# Fitting a nanobody to a basic patch on a DUF5622 protein

An arginine on one of the target's strands was the hub of this site, meeting both aromatic and acidic side chains of the starting nanobody. The target was a DUF5622 domain-containing protein from Acidilobales. Every structure and binding effect described here was predicted by computer, not measured.

Target sequence: MGDRRNKVVFIFMGKGKGYLKVRLFRKRKEEDPDRVVVLGKVEKPLPGYQVIRLEELEAAVREKLEKA

Starting nanobody: EVQLVESGGGLVQAGDSLRLSCTASGRTSNIFVTAWFRQAPGKEREFVSVIFWDDGDTDYADSVRGRFSISADSAKNTVYLQMNSLKPEDTAVYYCAVALRGRGYSVDNYRSYDHWGQGTQVTVSS

The predicted pose of the binder on its target:
Amino acid sequence: MGDRRNKVVFIFMGKGKGYLKVRLFRKRKEEDPDRVVVLGKVEKPLPGYQVIRLEELEAAVREKLEKA
Amino acid sequence: EVQLVESGGGLVQAGDSLRLSCTASGRTSNIFVTAWFRQAPGKEREFVSVIFWDDGDTDYADSVRGRFSISADSAKNTVYLQMNSLKPEDTAVYYCAVALRGRGYSVDNYRSYDHWGQGTQVTVSS
């Protein structure tokens, strides 16, 4: 079990779309559907957590999150 | 096939504590997460807490964070929800639910869950 700031990130979904709070399973294979798990939608990220822009994600992950 | 049975609900006073149990039986090896939801009359089921079986990590709805604690006893296939500092607004039927591996989930969305228990009533009087 590690620091939540190493497992939980916030994905900026674009202007007016807020953020997704997600948990990453970085050791899982890229194609594993459980590699990225949405924990919820939020208006603002928590202080101290990594924020990633949606376009920085791999295409398969980006497409999954756009449908979340 | 997974069967879930909740227990531990009851009538308590505001400020009291209560511990719910959720025991799984059947084909439990494919369970990815177990979560608690609750449903008050006239409302949709609301996410309360989740535990991930692979590493024991947890998360909580903001309304219960700091008051509720989820834990698991893998030897008993049982997940617990310790509810402290209970308030009248915590009154609801509490359900446990499991999501199986391989589907990709939003853990706070009740439509993501594959199997549900029957529910246990928690009533908190003022």

Residues are numbered sequentially along each chain, not by an antibody scheme. The hub, Arg23, formed a basic patch with the target's Arg4, Lys7 and Lys21, facing the binder's acidic CDR2 loop. Binder Phe32 and Phe52 covered target Phe25 and Val37, while CDR3 paired with the backbone of target Val38. Each trial made substitutions in the running best, initially the starting nanobody.

## CDR3 and the acidic face of CDR2

Trial 1 combined R103N and D108L in CDR3. Arg103 had only brushed target Pro33 and Asp34, and Asp108 had grazed target Leu39 and Gly40. Predicted binding was weaker. The variant could not be placed reliably on the target, and such faint contacts did not explain why.

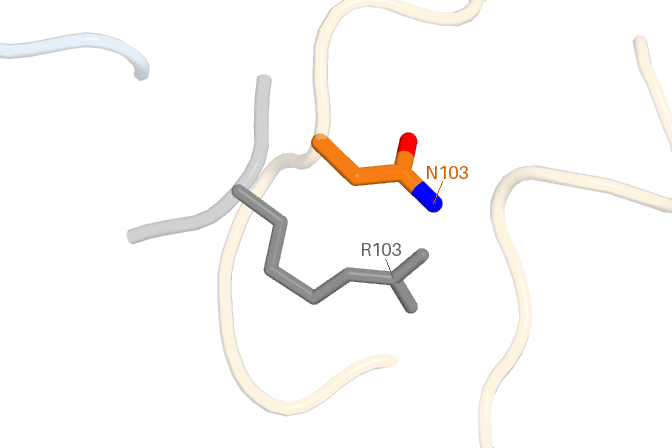
R103N overlaid on the earlier pose, with the old side chain gray and the new one orange; target residues, blue in close-ups, are too distant to appear here. Each close-up shows one of several predicted models, with close polar atoms joined by dashes; some don't hold up in repeat predictions, and the text doesn't count them.

Trial 2 paired D57A with R101F. Asp57 had formed salt bridges with target Arg4, Lys7 and Arg23, whereas Arg101 had sat near the like charge of target Arg28. The pair was predicted to impair binding, and no dependable complex emerged. Losing the carboxylate may have outweighed any relief from repulsion.

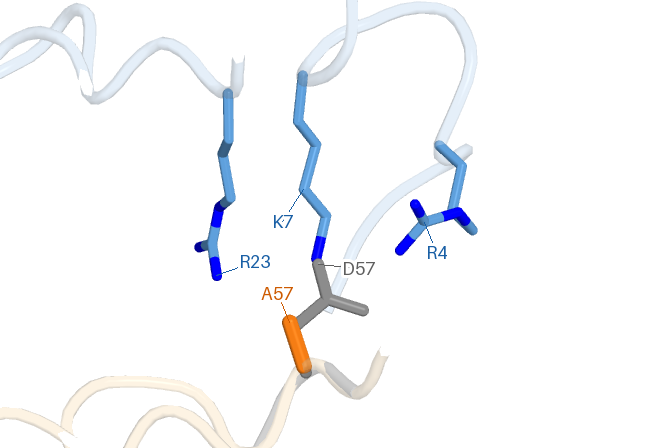
D57A overlaid on the earlier pose, with target Arg4, Lys7 and Arg23.

In trial 3, D54F replaced a salt-bridge partner of target Arg28, and V107F replaced a valine that lay against target Leu39 and shared a backbone hydrogen bond with Val38. The variant was inferior by the score, and its placement was uncertain. Either the lost charge or a bulky ring beside the paired backbones could have been responsible.

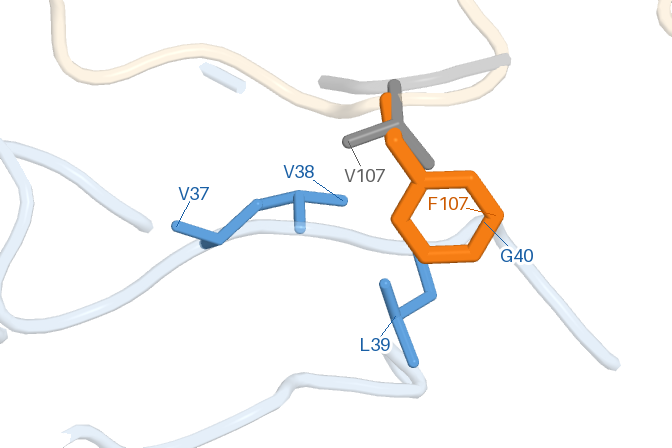
V107F overlaid on the earlier pose, with target Val37, Val38, Leu39 and Gly40.

Trial 4 made the single substitution S106I, at a serine resting on target Val38. Predicted binding weakened, with no well-defined arrangement of the partners. A larger, branched side chain may fit poorly where the chains run so close.

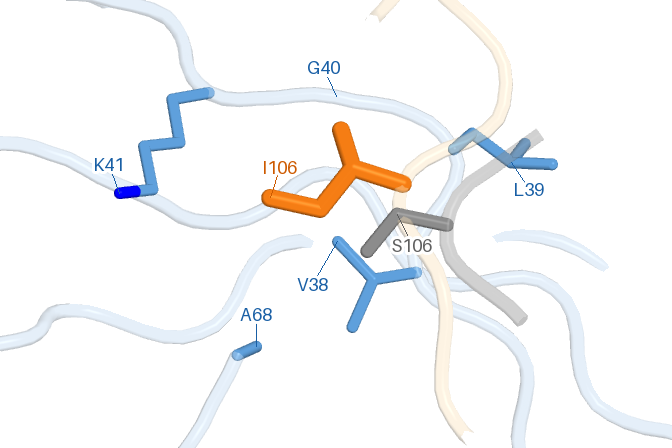
S106I with target Val38, Leu39, Gly40, Lys41 and Ala68.

Trial 5 returned to the valine beside target Val38 and Leu39 with V107D. This was predicted to impair binding and gave no trustworthy pose. Aspartate keeps the same backbone groups, so the likelier problem was putting a charge against a hydrophobic leucine.

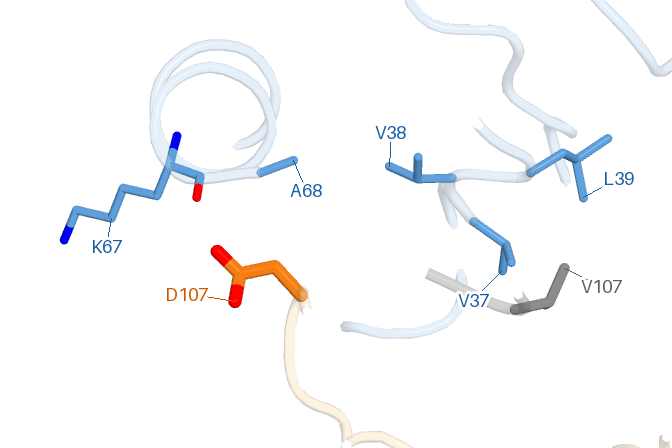
V107D overlaid on the earlier pose, with target Val37, Val38, Leu39, Lys67 and Ala68.

Trial 6, D57G, removed the side chain that bridged to target Arg4, Lys7 and Arg23. By the score it was inferior to the running best, and the binding geometry was unresolved. This lone substitution suggested that the acid mattered, although glycine's flexibility could also have contributed.

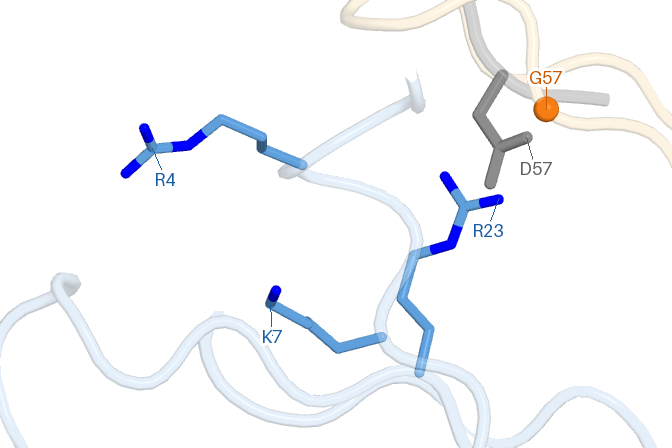
D57G with target Arg4, Lys7 and Arg23.

Trial 7 tested Y110F, taking the hydroxyl from a tyrosine with no lasting target contact. Predicted binding was essentially unchanged, and the starting design remained the running best. Phe110 also stayed clear of the target, which probably explained the tolerance, although binder Asp57 lost its salt bridge to target Lys7.

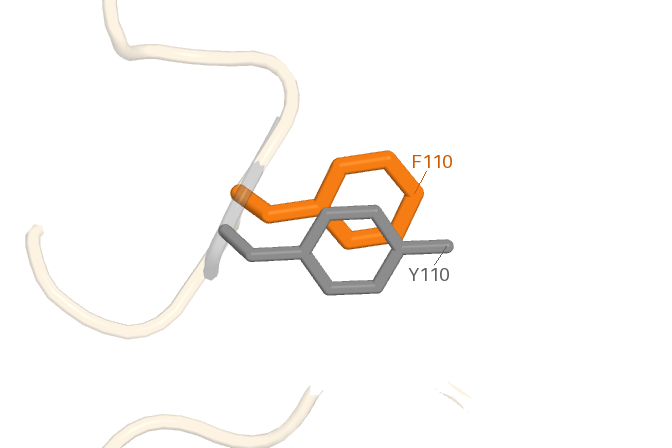
Y110F, with no target residue near enough to draw.

## The glycines of the contact loops

Trial 8 brought together D55E and G102R. Asp55 had bridged to target Lys7 and Arg23, and the backbone of Gly102 had hydrogen-bonded to target Asp34. Predicted binding was stronger, and both substitutions entered the running best.

Glu55 lay along target Lys7 and kept only that salt bridge. Arg102 settled against target Phe25 and Asp34 and hydrogen-bonded to the latter's backbone, despite approaching Arg28. Binder Asp54 switched from target Arg28 to Arg23, binder Ser106 gained a hydrogen bond to the backbone of target Val38, and binder Asp57 lost its bridge to target Arg4. The longer side chains plausibly covered more surface, but neither could be credited alone.

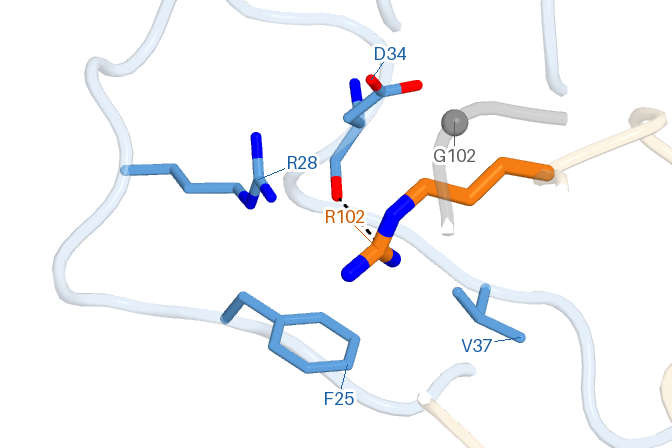
G102R with target Phe25, Arg28, Asp34 and Val37, the old binder overlaid on the new pose.

Trial 9 introduced G56D at a CDR2 glycine that had only skimmed target Met1. Predicted binding was far weaker, and no credible complex was found. Extra negative charge was thus not automatically useful near the basic patch; the loop may need a backbone shape that glycine adopts more easily.

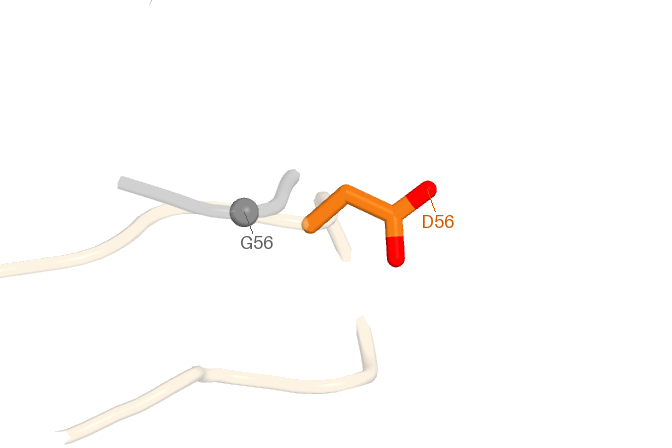
G56D, with no target residue within drawing range.

Trial 10 introduced G104V at a CDR3 glycine that by then lightly touched target Lys64 and Ala68. The variant was far superior by the score and became the running best. Val104 packed against target Val37, and its backbone hydrogen-bonded to target Lys64. Binder Glu55 replaced Asp54 in bridging to target Arg23, while binder Arg102 lost its hydrogen bond to target Asp34. Valine probably helped by adding hydrophobic contact, stiffening the loop, or both.

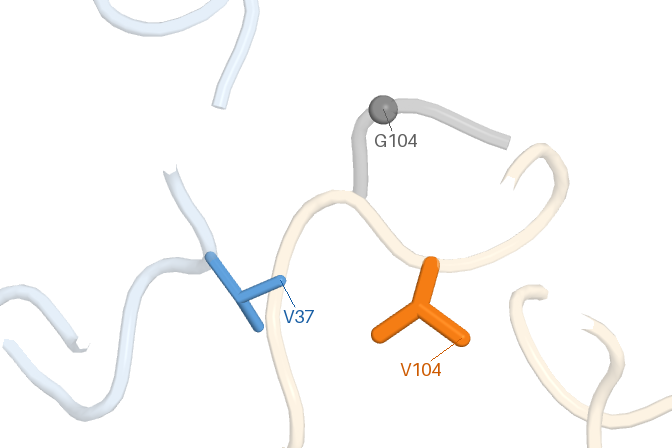
G104V with target Val37, the old binder overlaid on the new pose.

## The aromatic contacts and the basic patch

Trial 11 made Y105F, where the tyrosine had leaned on target Lys64 and paired its backbone with target Val38. Removing the hydroxyl was predicted to impair binding. Phe105 kept those contacts and also reached target Lys67, but binder Arg101 lost its packing on target Arg28 and Asp34 and its hydrogen bond to the latter. The cost may therefore have arisen elsewhere in the loop.

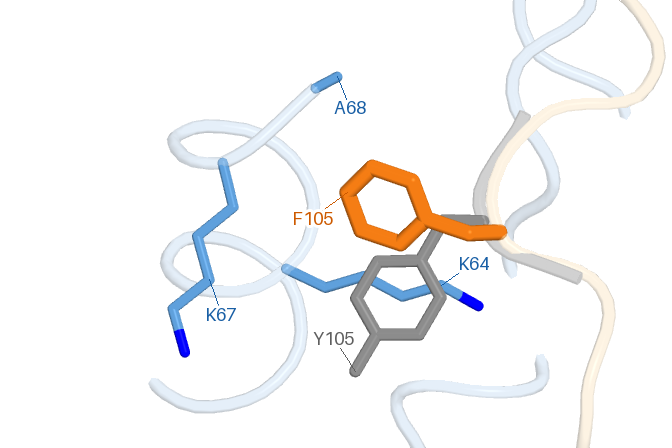
Y105F with target Lys64, Lys67 and Ala68.

Trial 12 coupled F32P in CDR1 with S106D. Phe32 had covered target Phe25 and Val37, and Ser106 had rested on target Val38. Predicted binding became much weaker, with no settled pose. Proline removed an aromatic ring and aspartate put charge beside a valine, and either could have disrupted this nonpolar region.

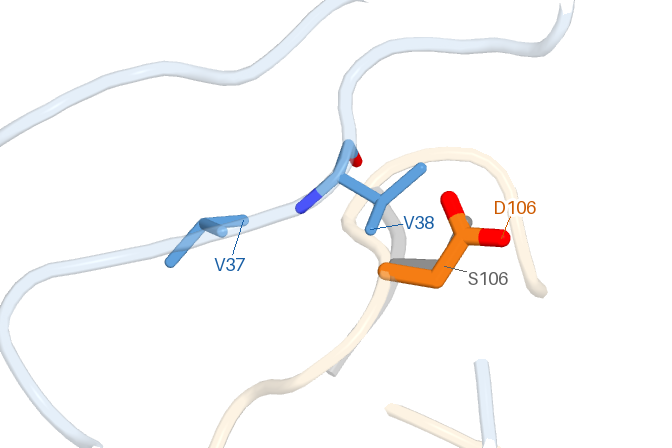
S106D overlaid on the earlier pose, with target Val37 and Val38.

In trial 13, E55D shortened the acid bridging to target Lys7 and Arg23, while D59Q neutralized the one bridging to target Lys21. The result was far inferior by the score. Asp55 retained its salt bridges, but Gln59 merely lay against target Leu39. New bridges from binder Asp54 and Asp57, to target Arg23 and Arg4 respectively, apparently could not offset the lost charge, the shorter reach, or both.

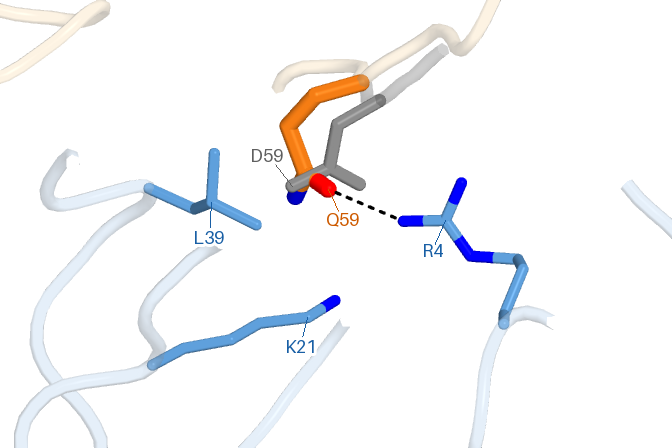
D59Q with target Arg4, Lys21 and Leu39.

Trial 14 combined F32Y, at the ring touching target Phe25 and Val37, with V107S, at the valine beside target Val38 and Leu39. Together they were predicted to impair binding severely, and the nanobody had no reliable placement. Both brought hydroxyls to hydrophobic contacts, where shedding water was probably costly.

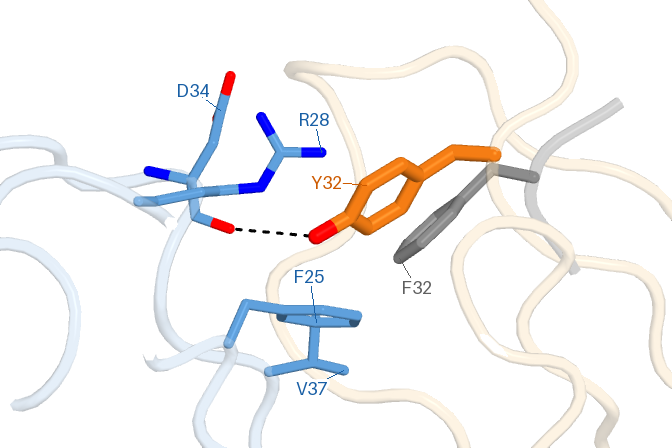
F32Y with target Phe25, Arg28, Asp34 and Val37.

Trial 15 made D57Y and D59R. Asp57 had touched target Lys7 and bridged to Arg23, and Asp59 had bridged to target Lys21. Predicted binding was far weaker, and the complex was left ill-defined. Trading two acids for a ring and a positive charge likely spoiled the match to the basic patch.

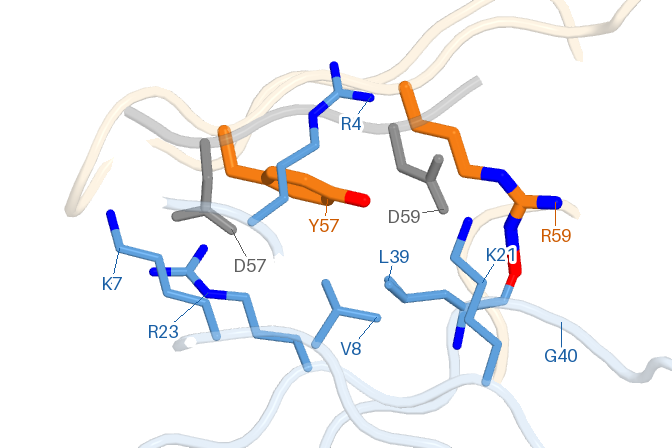
D57Y and D59R with target residues including Arg4, Lys7, Lys21, Arg23 and Leu39.

Trial 16 joined Y105A with S112D. Tyr105 had contacted target Lys64 and the backbone of Val38, while Ser112 had no persistent target partner. The pair was predicted to improve binding and was carried into the running best.

Ala105 kept the backbone hydrogen bond without the packing, Asp112 made no steady contact, and binder Arg101 lost its hydrogen bond to target Asp34. These contacts did not explain the gain. The ring was evidently dispensable in this pairing, and added negative charge may have suited the basic target from a distance.

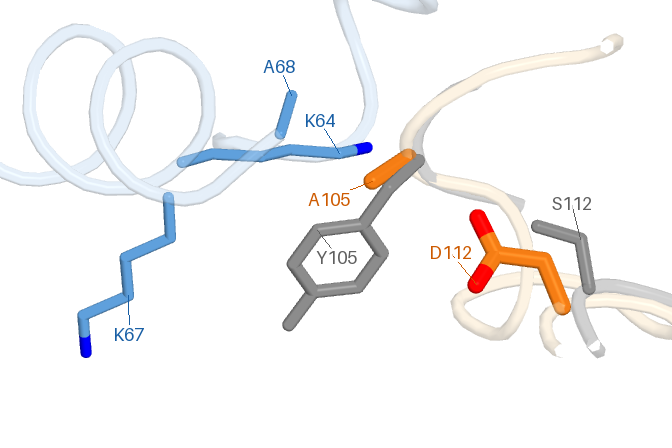
Y105A and S112D with target Lys64, Lys67 and Ala68.

Trial 17 tested D59Q alone, at an aspartate now bridging to target Arg4 and Lys21. It proved inferior by the score. Gln59 hydrogen-bonded to target Lys21 and touched Leu39, suggesting that a neutral amide was an incomplete substitute for the charge.

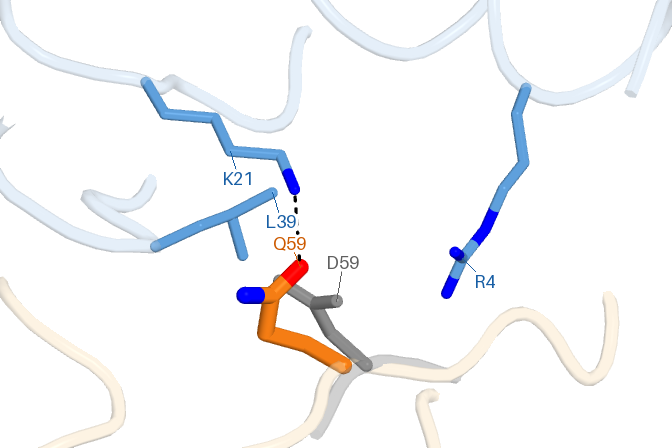
D59Q beside target Arg4, Lys21 and Leu39.

## The interface as a whole

The overall best came from trial 16 and carried D55E, G102R, G104V, Y105A and S112D. Its predicted binding was far stronger than that of the starting nanobody, and its interface was modelled with confidence.

Final nanobody: EVQLVESGGGLVQAGDSLRLSCTASGRTSNIFVTAWFRQAPGKEREFVSVIFWDEGDTDYADSVRGRFSISADSAKNTVYLQMNSLKPEDTAVYYCAVALRRRVASVDNYRDYDHWGQGTQVTVSS

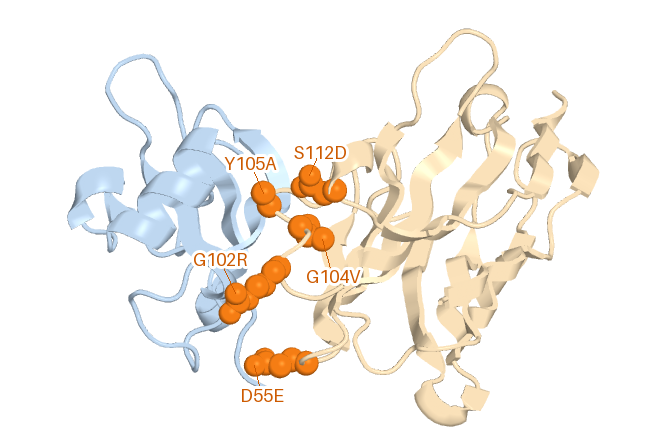
The final complex, with the target pale blue, the binder pale orange and the side chains that differ from the start as orange spheres.

The predictions favored acids at binder positions 55, 57 and 59, facing target Arg4, Lys7, Lys21 and Arg23. Hydrophobic binder residues Phe32, Phe52 (never varied) and Val107 covered target Phe25, Val37 and Leu39. The backbones of binder residues 105 and 107 paired with target Val38, with a small serine between them.

Valine at binder position 104 gave the clearest predicted gain from one substitution, although only its backbone bond to target Lys64 persisted in the final model. Binder Arg102, which ended in a salt bridge with target Asp34, was favored together with Glu55, as was Ala105 with Asp112. The predictions argued against removing the binder's acids at 57 or 59, putting aspartate at 56, enlarging Ser106, or making its hydrophobic contacts polar.